User: The target is a redoxin domain-containing protein from Chitinophagaceae.

Target sequence: MKWLMVLLICGIGNSLWAQTPKQDPPYKKNPVLPELEIMQPDNSLLTRNQLKKQATLIMYFSPDCDHCIQQMDEMSKRMNDLKKLQVVMVTYQPMEQLVDFVKKYKLADHSNFKTGRDIKFQLPGFYQIKSLPYFALYDKDFKLITTFESNTKVDKILKAFRK

Starting nanobody, numbered sequentially along the chain: EVQLVESGGGVVQPGGSLRLSCVASRIISSLSLVAWYRQTPGNQRDWLATIAYDGNSNYADSVKGRFTVSRDNAKNTVYLQMNSLRPEDTALYYCRDLATGYWGQGTLVTVSS

Here is the predicted structure of the unmutated complex.
Amino acid sequence: MKWLMVLLICGIGNSLWAQTPKQDPPYKKNPVLPELEIMQPDNSLLTRNQLKKQATLIMYFSPDCDHCIQQMDEMSKRMNDLKKLQVVMVTYQPMEQLVDFVKKYKLADHSNFKTGRDIKFQLPGFYQIKSLPYFALYDKDFKLITTFESNTKVDKILKAFRK
Amino acid sequence: EVQLVESGGGVVQPGGSLRLSCVASRIISSLSLVAWYRQTPGNQRDWLATIAYDGNSNYADSVKGRFTVSRDNAKNTVYLQMNSLRPEDTALYYCRDLATGYWGQGTLVTVSS
Repeated sequence: MKWLMVLLICGIGNSLWAQTPKQDPPYKKNPVLPELEIMQPDNSLLTRNQLKKQATLIMYFSPDCDHCIQQMDEMSKRMNDLKKLQVVMVTYQPMEQLVDFVKKYKLADHSNFKTGRDIKFQLPGFYQIKSLPYFALYDKDFKLITTFESNTKVDKILKAFRK
Repeated sequence: EVQLVESGGGVVQPGGSLRLSCVASRIISSLSLVAWYRQTPGNQRDWLATIAYDGNSNYADSVKGRFTVSRDNAKNTVYLQMNSLRPEDTALYYCRDLATGYWGQGTLVTVSS
């Protein structure tokens, strides 16, 4: 189906809908790394207090999502460049899918990568995620630098970090 | 073609209820993460709710308590139950499969006396 054609007969003063302010999403209202409850493959819980005070990239993903697989294929070619970041990969999918994904990409071999399951299902609403993979980049003080939606080149992520 | 199809829109009085459906073709795999949005003319699409394959869900503050998202995985269908509807809920409602990026075509909800 084509877009709904909105026929606006533009008279002065008919913009009442445009005057309703939009609320910012939660991540913009509180631009600090959120408290996390991330169940890791070893069944331990990862929280914000357990992260190093280091620039942090949150990546929300699904192991069976084609865009996420393509993204991880590109990131796996750039592991040395990504060592500058603490990468926290978070999924909503069952733990067995996460475990298989971690094995496939050998993520346990890279100490700057942490993976886990969003057991409270908090992040989709906090970021108002519209596409996977989703990225939120935080500085060493856990203050938000920027977000990215869908596949994002590693160079773009690294350039944003250096600002 | 692989599409999401919304249905269940219509005209309803203030205080009324509607149930929207979002159905995926077999080509979209599991609808593992689906969100509902709505759009009024001249505005961006507003997020309403997100639901995962296992039923975990969350909601925008503007609809929390009035809207409920649910799913029937055997039918590859996600629902949006809308209660206590208000005139400001009038919009074109969309679902999106966040894992694939597919949108539905939208279903119109009009709340009017």

Model: All structures and effects described here come from computational assessment of the interface, not from experiment.

User: What happens on mutating the nanobody's leucine 33 to lysine, in CDR1?

Model: The variant ranks far worse. Leu33 rests against the target's Tyr92, Phe121 and Leu132, whereas with lysine no reliable complex is predicted. Burying a charge among these largely hydrophobic side chains is probably costly.

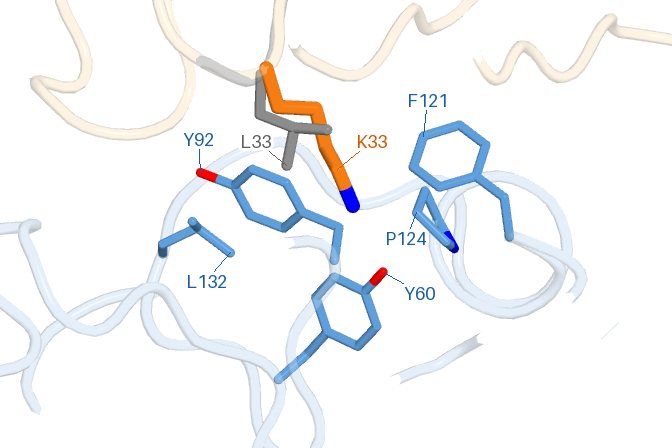
Leucine 33 to lysine, overlaid on the parent's pose near target Tyr92, Phe121 and Leu132, with the old side chain gray, the new one orange and target residues blue. Each close-up shows one of several predicted models, with close polar atoms joined by dashes; some don't hold up in repeat predictions, and the text doesn't count them.

User: What about leucine 98 to methionine, in CDR3?

Model: This ranks far worse than the parent sequence. Leu98 lies against the target's Ile129 and Lys130, and its backbone hydrogen-bonds to that of target Leu132. Methionine leaves the binding mode uncertain. Since it is also hydrophobic, its longer, unbranched shape may be the problem.

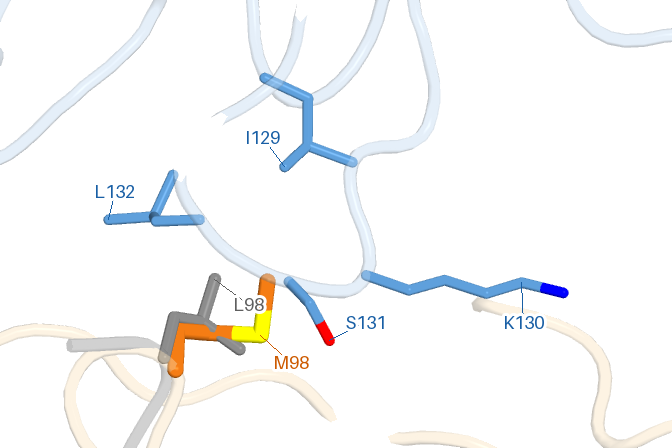
Leucine 98 to methionine, beside target residues Ile129 to Leu132.

User: And serine 32 to arginine, in CDR1?

Model: That variant ranks far worse. Ser32 touches and hydrogen-bonds to the target's Tyr92, but with arginine the nanobody has no dependable placement. A long, charged side chain may not fit where a small hydroxyl does.

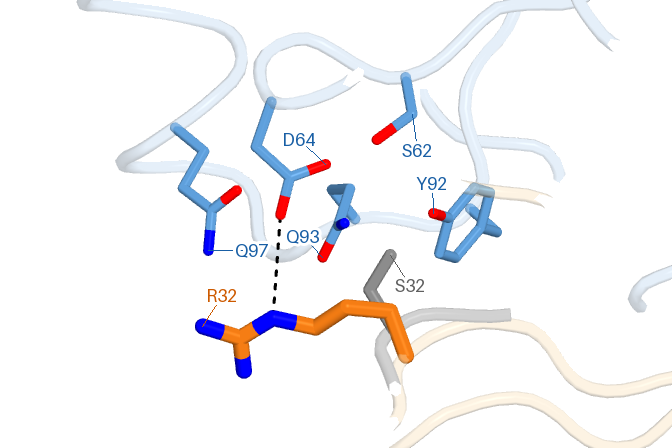
Serine 32 to arginine, near target Asp64, Tyr92 and Gln93.

User: How does arginine 96 to tyrosine fare, in CDR3?

Model: It ranks far worse. Arg96 hydrogen-bonds to the target's Ser131 and to the backbone of its Lys130. Tyrosine gives no trustworthy complex, perhaps because its rigid ring cannot present a polar group to that backbone.

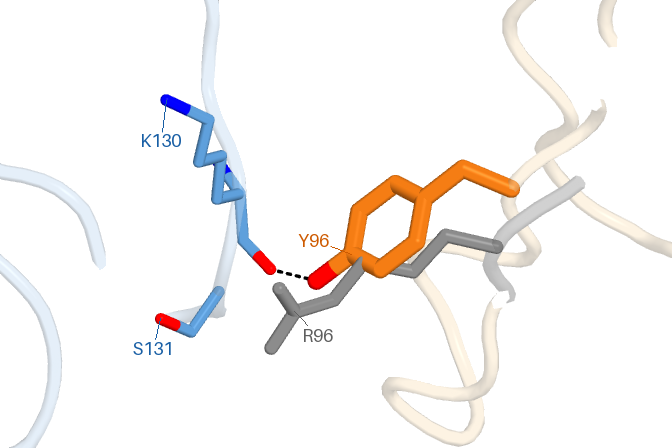
Arginine 96 to tyrosine, with target Lys130 and Ser131.

User: What does leucine 98 to tyrosine do?

Model: The mutation ranks far worse. Leucine's fit against target Ile129 and Lys130 gives way to an unresolved pose. The ring plausibly takes up too much room where the two backbones meet.

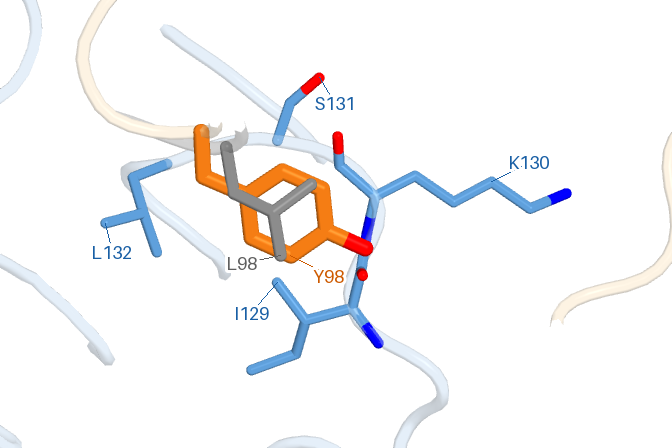
Leucine 98 to tyrosine, overlaid on the parent's pose beside target Ile129 to Leu132.

User: And leucine 98 to tryptophan?

Model: Tryptophan also ranks far worse. No convincing arrangement emerges, so new contacts cannot be assigned. Its still larger ring system may crowd the target's loop from Ile129 to Leu132, which accommodates leucine.

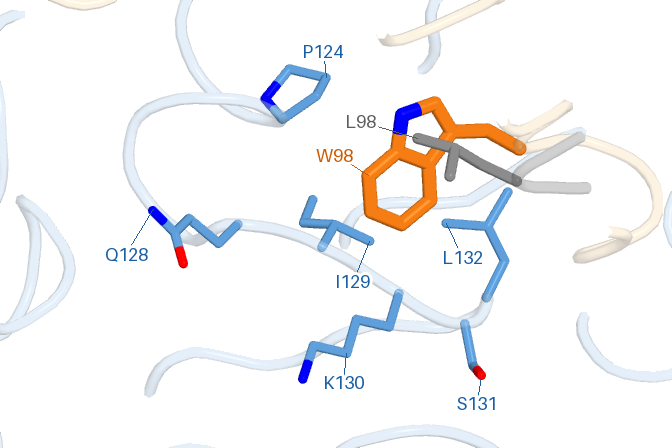
Leucine 98 to tryptophan, with target Pro124 and Gln128 to Leu132.

User: What about asparagine 56 to serine, in CDR2?

Model: The ranking is essentially unchanged, so the parent sequence stays. Both side chains lean on the target's Phe121, which suggests that this contact does not need the amide.

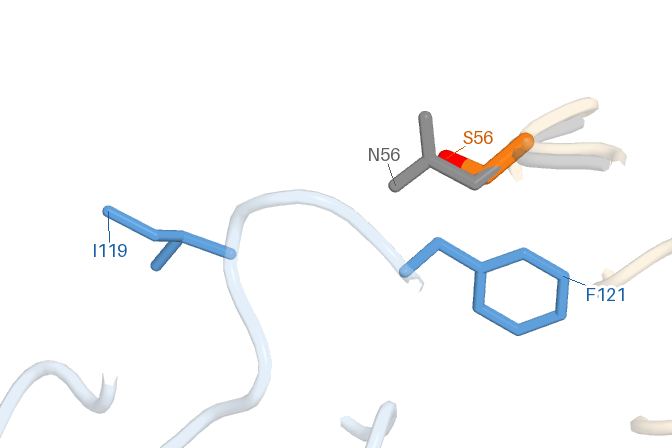
Asparagine 56 to serine, near target Ile119 and Phe121.

User: How does leucine 98 to serine compare?

Model: It ranks far worse, and the model cannot place the nanobody with any certainty. Serine probably offers too little nonpolar surface to replace leucine against target Ile129 and Lys130. Simply avoiding bulk appears insufficient.

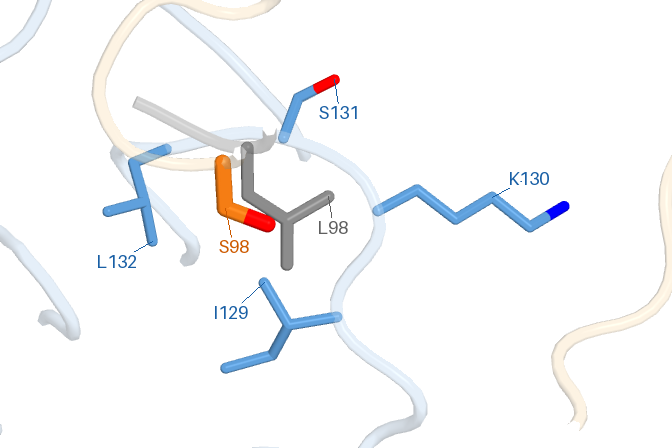
Leucine 98 to serine, next to target Ile129 to Leu132.

User: What about arginine 96 to asparagine?

Model: This variant ranks better and becomes the parent sequence. Asn96 gives up the hydrogen bond to target Ser131, but keeps the one to the Lys130 backbone and now nestles against that lysine. A short, neutral amide may suit a positively charged neighbor better than arginine does.

The nanobody also shifts. Its framework Trp103 meets target Lys130, and its Tyr37 moves a hydrogen bond from the backbone of target Ile129 to that of Gln128. Its Leu33 and Asp46 lose their packing with target Leu132 and Lys22, respectively.

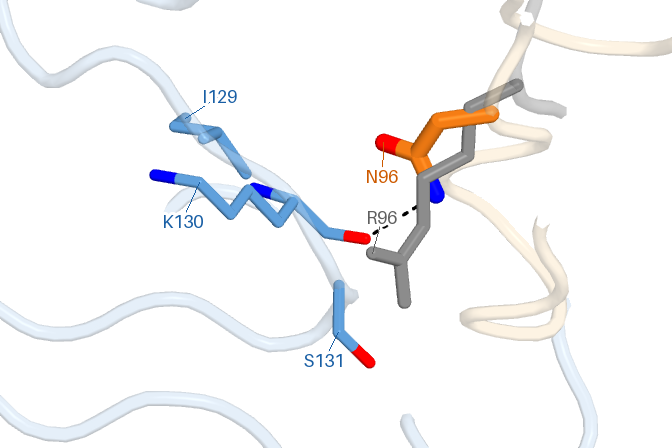
Arginine 96 to asparagine, with target Ile129, Lys130 and Ser131.

User: And isoleucine 51 to valine, in CDR2?

Model: It ranks about level with the parent sequence and is not kept. The pose moves, but either residue only grazes the target's Phe121, so trimming the side chain probably sacrifices little.

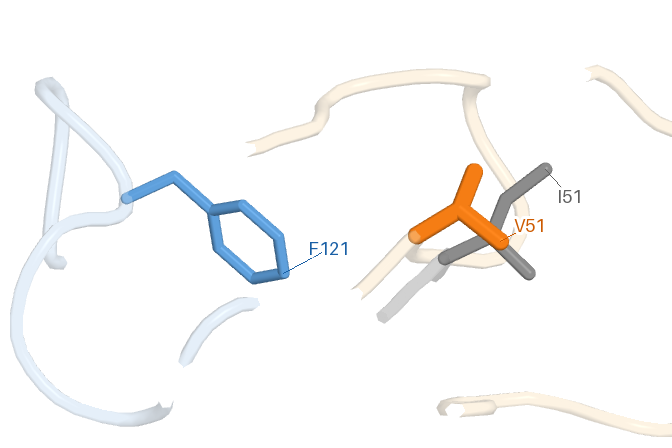
Isoleucine 51 to valine, near target Phe121.

User: What does leucine 33 to phenylalanine do?

Model: The ranking holds steady, and leucine stays. Phe33 keeps the contacts with target Tyr92 and Phe121 and also reaches Leu132. The nanobody's Ala52 and Asp54 now touch target Tyr92, with Asp54 gaining a hydrogen bond to it while Ser32 loses its own. These changes may cancel out, and the site seems to accept either hydrophobic side chain.

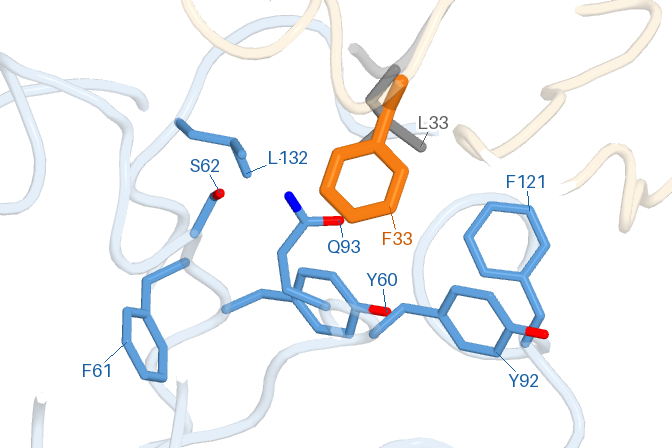
Leucine 33 to phenylalanine, among target Tyr60, Tyr92, Phe121 and Leu132.

User: How about tyrosine 53 to isoleucine, in CDR2?

Model: This ranks about the same and is not adopted. Tyr53 has no persistent contact with the target, and isoleucine merely brushes target Gln93, apparently too lightly to matter.

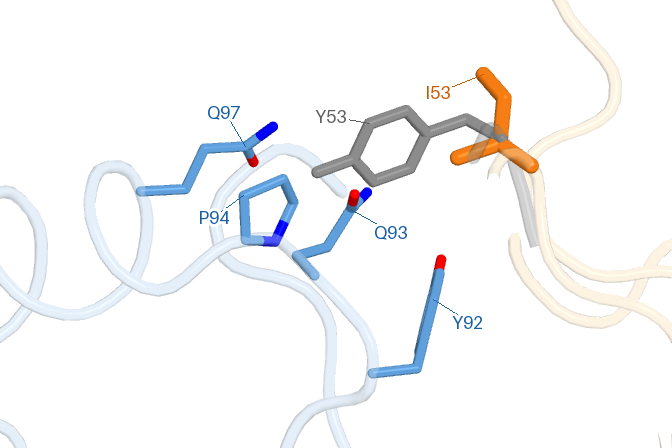
Tyrosine 53 to isoleucine, near target Tyr92, Gln93 and Pro94.

User: And tyrosine 53 to leucine?

Model: The ranking shows no real change, so tyrosine remains. Neither residue engages the target consistently, which fits a position at the edge of the interface.

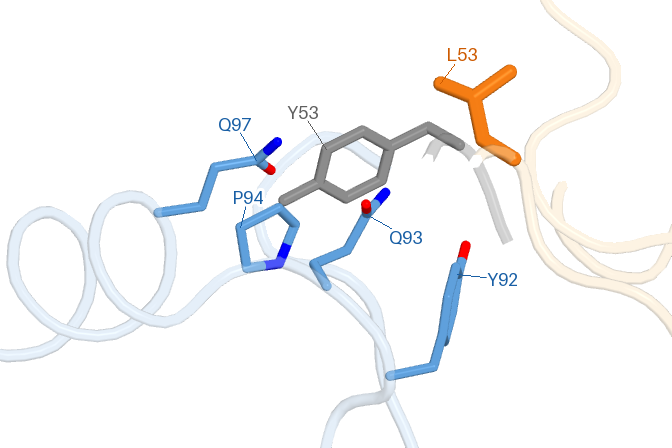
Tyrosine 53 to leucine, with target Tyr92, Gln93, Pro94 and Gln97.

User: What happens with asparagine 96 to alanine?

Model: Alanine ranks worse. It loses both the packing against target Lys130 and the hydrogen bond to its backbone. The pose shifts, with the nanobody's Tyr37 bonding to the backbone of target Ile129 again and its Pro41 touching target Trp3. These gains seem not to compensate, suggesting that the amide contributes something beyond being smaller than arginine.

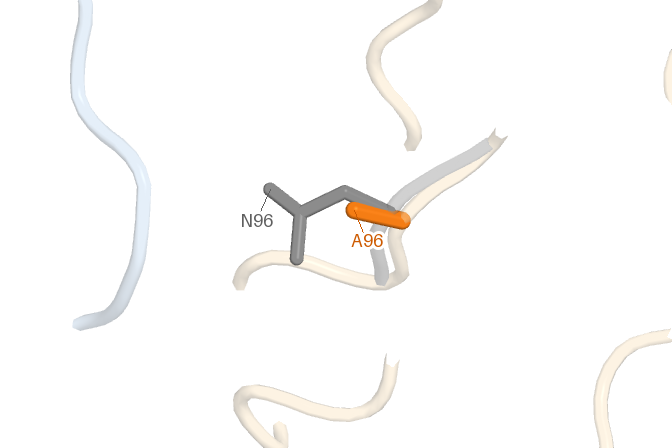
Asparagine 96 to alanine, with the parent overlaid on the variant's pose and no target residue near enough to draw.

User: What about leucine 98 to histidine?

Model: The variant ranks far worse, with no well-defined complex predicted. A flat, polar ring is probably a poor substitute for leucine's branched hydrocarbon against target Ile129 and Lys130.

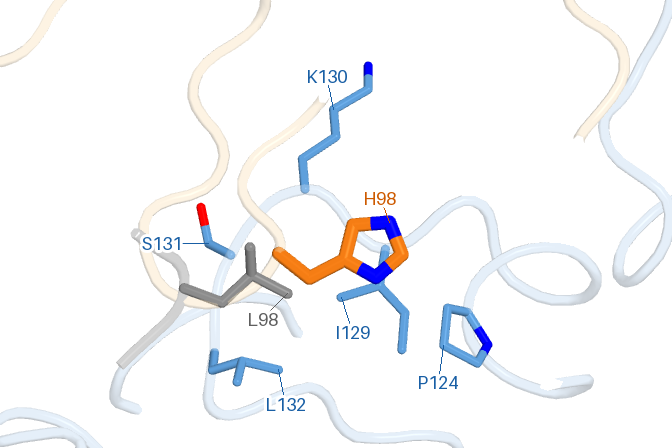
Leucine 98 to histidine, near target Pro124 and Ile129 to Leu132.

User: And leucine 98 to isoleucine?

Model: Isoleucine ranks better and joins Asn96 in the parent sequence. It preserves the contacts with target Ile129 and Lys130 and the backbone hydrogen bond to Leu132. As the pose adjusts, it also packs against target Ser131 and Leu132. Branching closer to the backbone may fit this loop more snugly and favor the extended shape that backbone pairing needs.

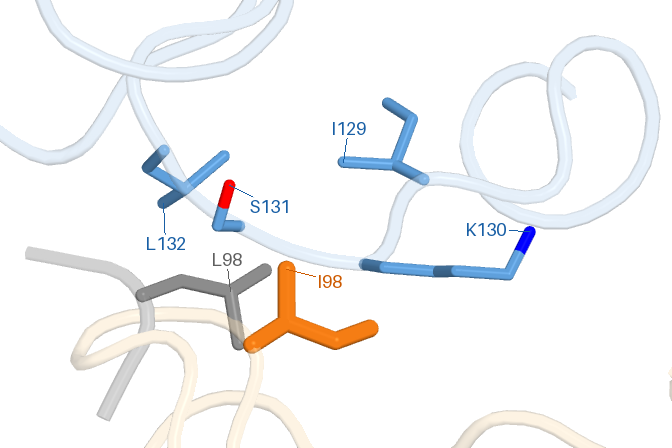
Leucine 98 to isoleucine, alongside target Ile129 to Leu132.

User: How does isoleucine 51 to tryptophan fare?

Model: It ranks much like the parent sequence, which is retained. Tryptophan, like isoleucine, only skims target Phe121. In the shifted pose, the nanobody's Tyr53 meets target Tyr92 and Pro94, and its Asn58 rests on Phe121. The contacts do not explain why these additions bring no benefit.

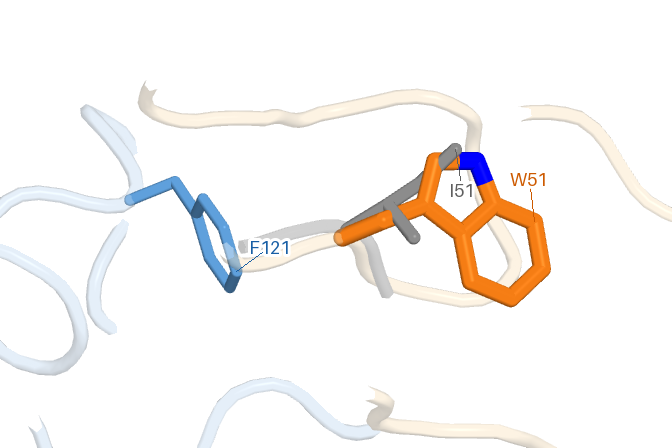
Isoleucine 51 to tryptophan, beside target Phe121.

User: Which design is best overall?

Model: The one combining arginine 96 to asparagine with leucine 98 to isoleucine. It ranks far better than the starting nanobody, and its interface is predicted with confidence.

Final sequence: EVQLVESGGGVVQPGGSLRLSCVASRIISSLSLVAWYRQTPGNQRDWLATIAYDGNSNYADSVKGRFTVSRDNAKNTVYLQMNSLRPEDTALYYCNDIATGYWGQGTLVTVSS

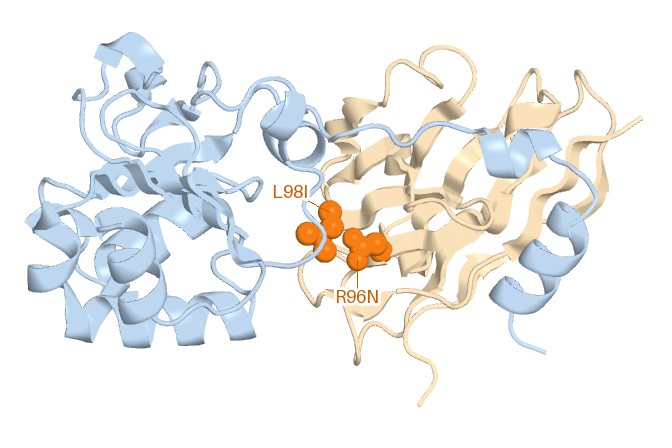
The whole final complex, with the target pale blue, the nanobody pale orange and the side chains that differ from the start shown as orange spheres.

User: What does this target want from a binder?

Model: The predictions favor a close fit to the target's loop from Gln128 to Leu132. Nanobody position 98 does best with a compact, branched hydrophobic residue, isoleucine ahead of leucine, and position 96 with a neutral amide that bonds to the target's Lys130 backbone. Framework Tyr37, Trp47 and Trp103 support this region.

Around target Tyr92 and Phe121, the predictions favor leucine or phenylalanine at nanobody position 33 and serine over arginine at 32. The nanobody's Thr50, Ala52 and Asn56 cover target Phe121, and its Asn58 bonds to that residue's backbone. The final model also has a salt bridge from nanobody Asp54 to target Arg117 and framework contacts with target Trp17, though no variant tests these directly.

Positions 51, 53 and 56 tolerate the mutations tried without gaining from them. The choices to avoid are arginine at 32, lysine at 33, tyrosine or alanine at 96, and methionine, serine or an aromatic ring at 98.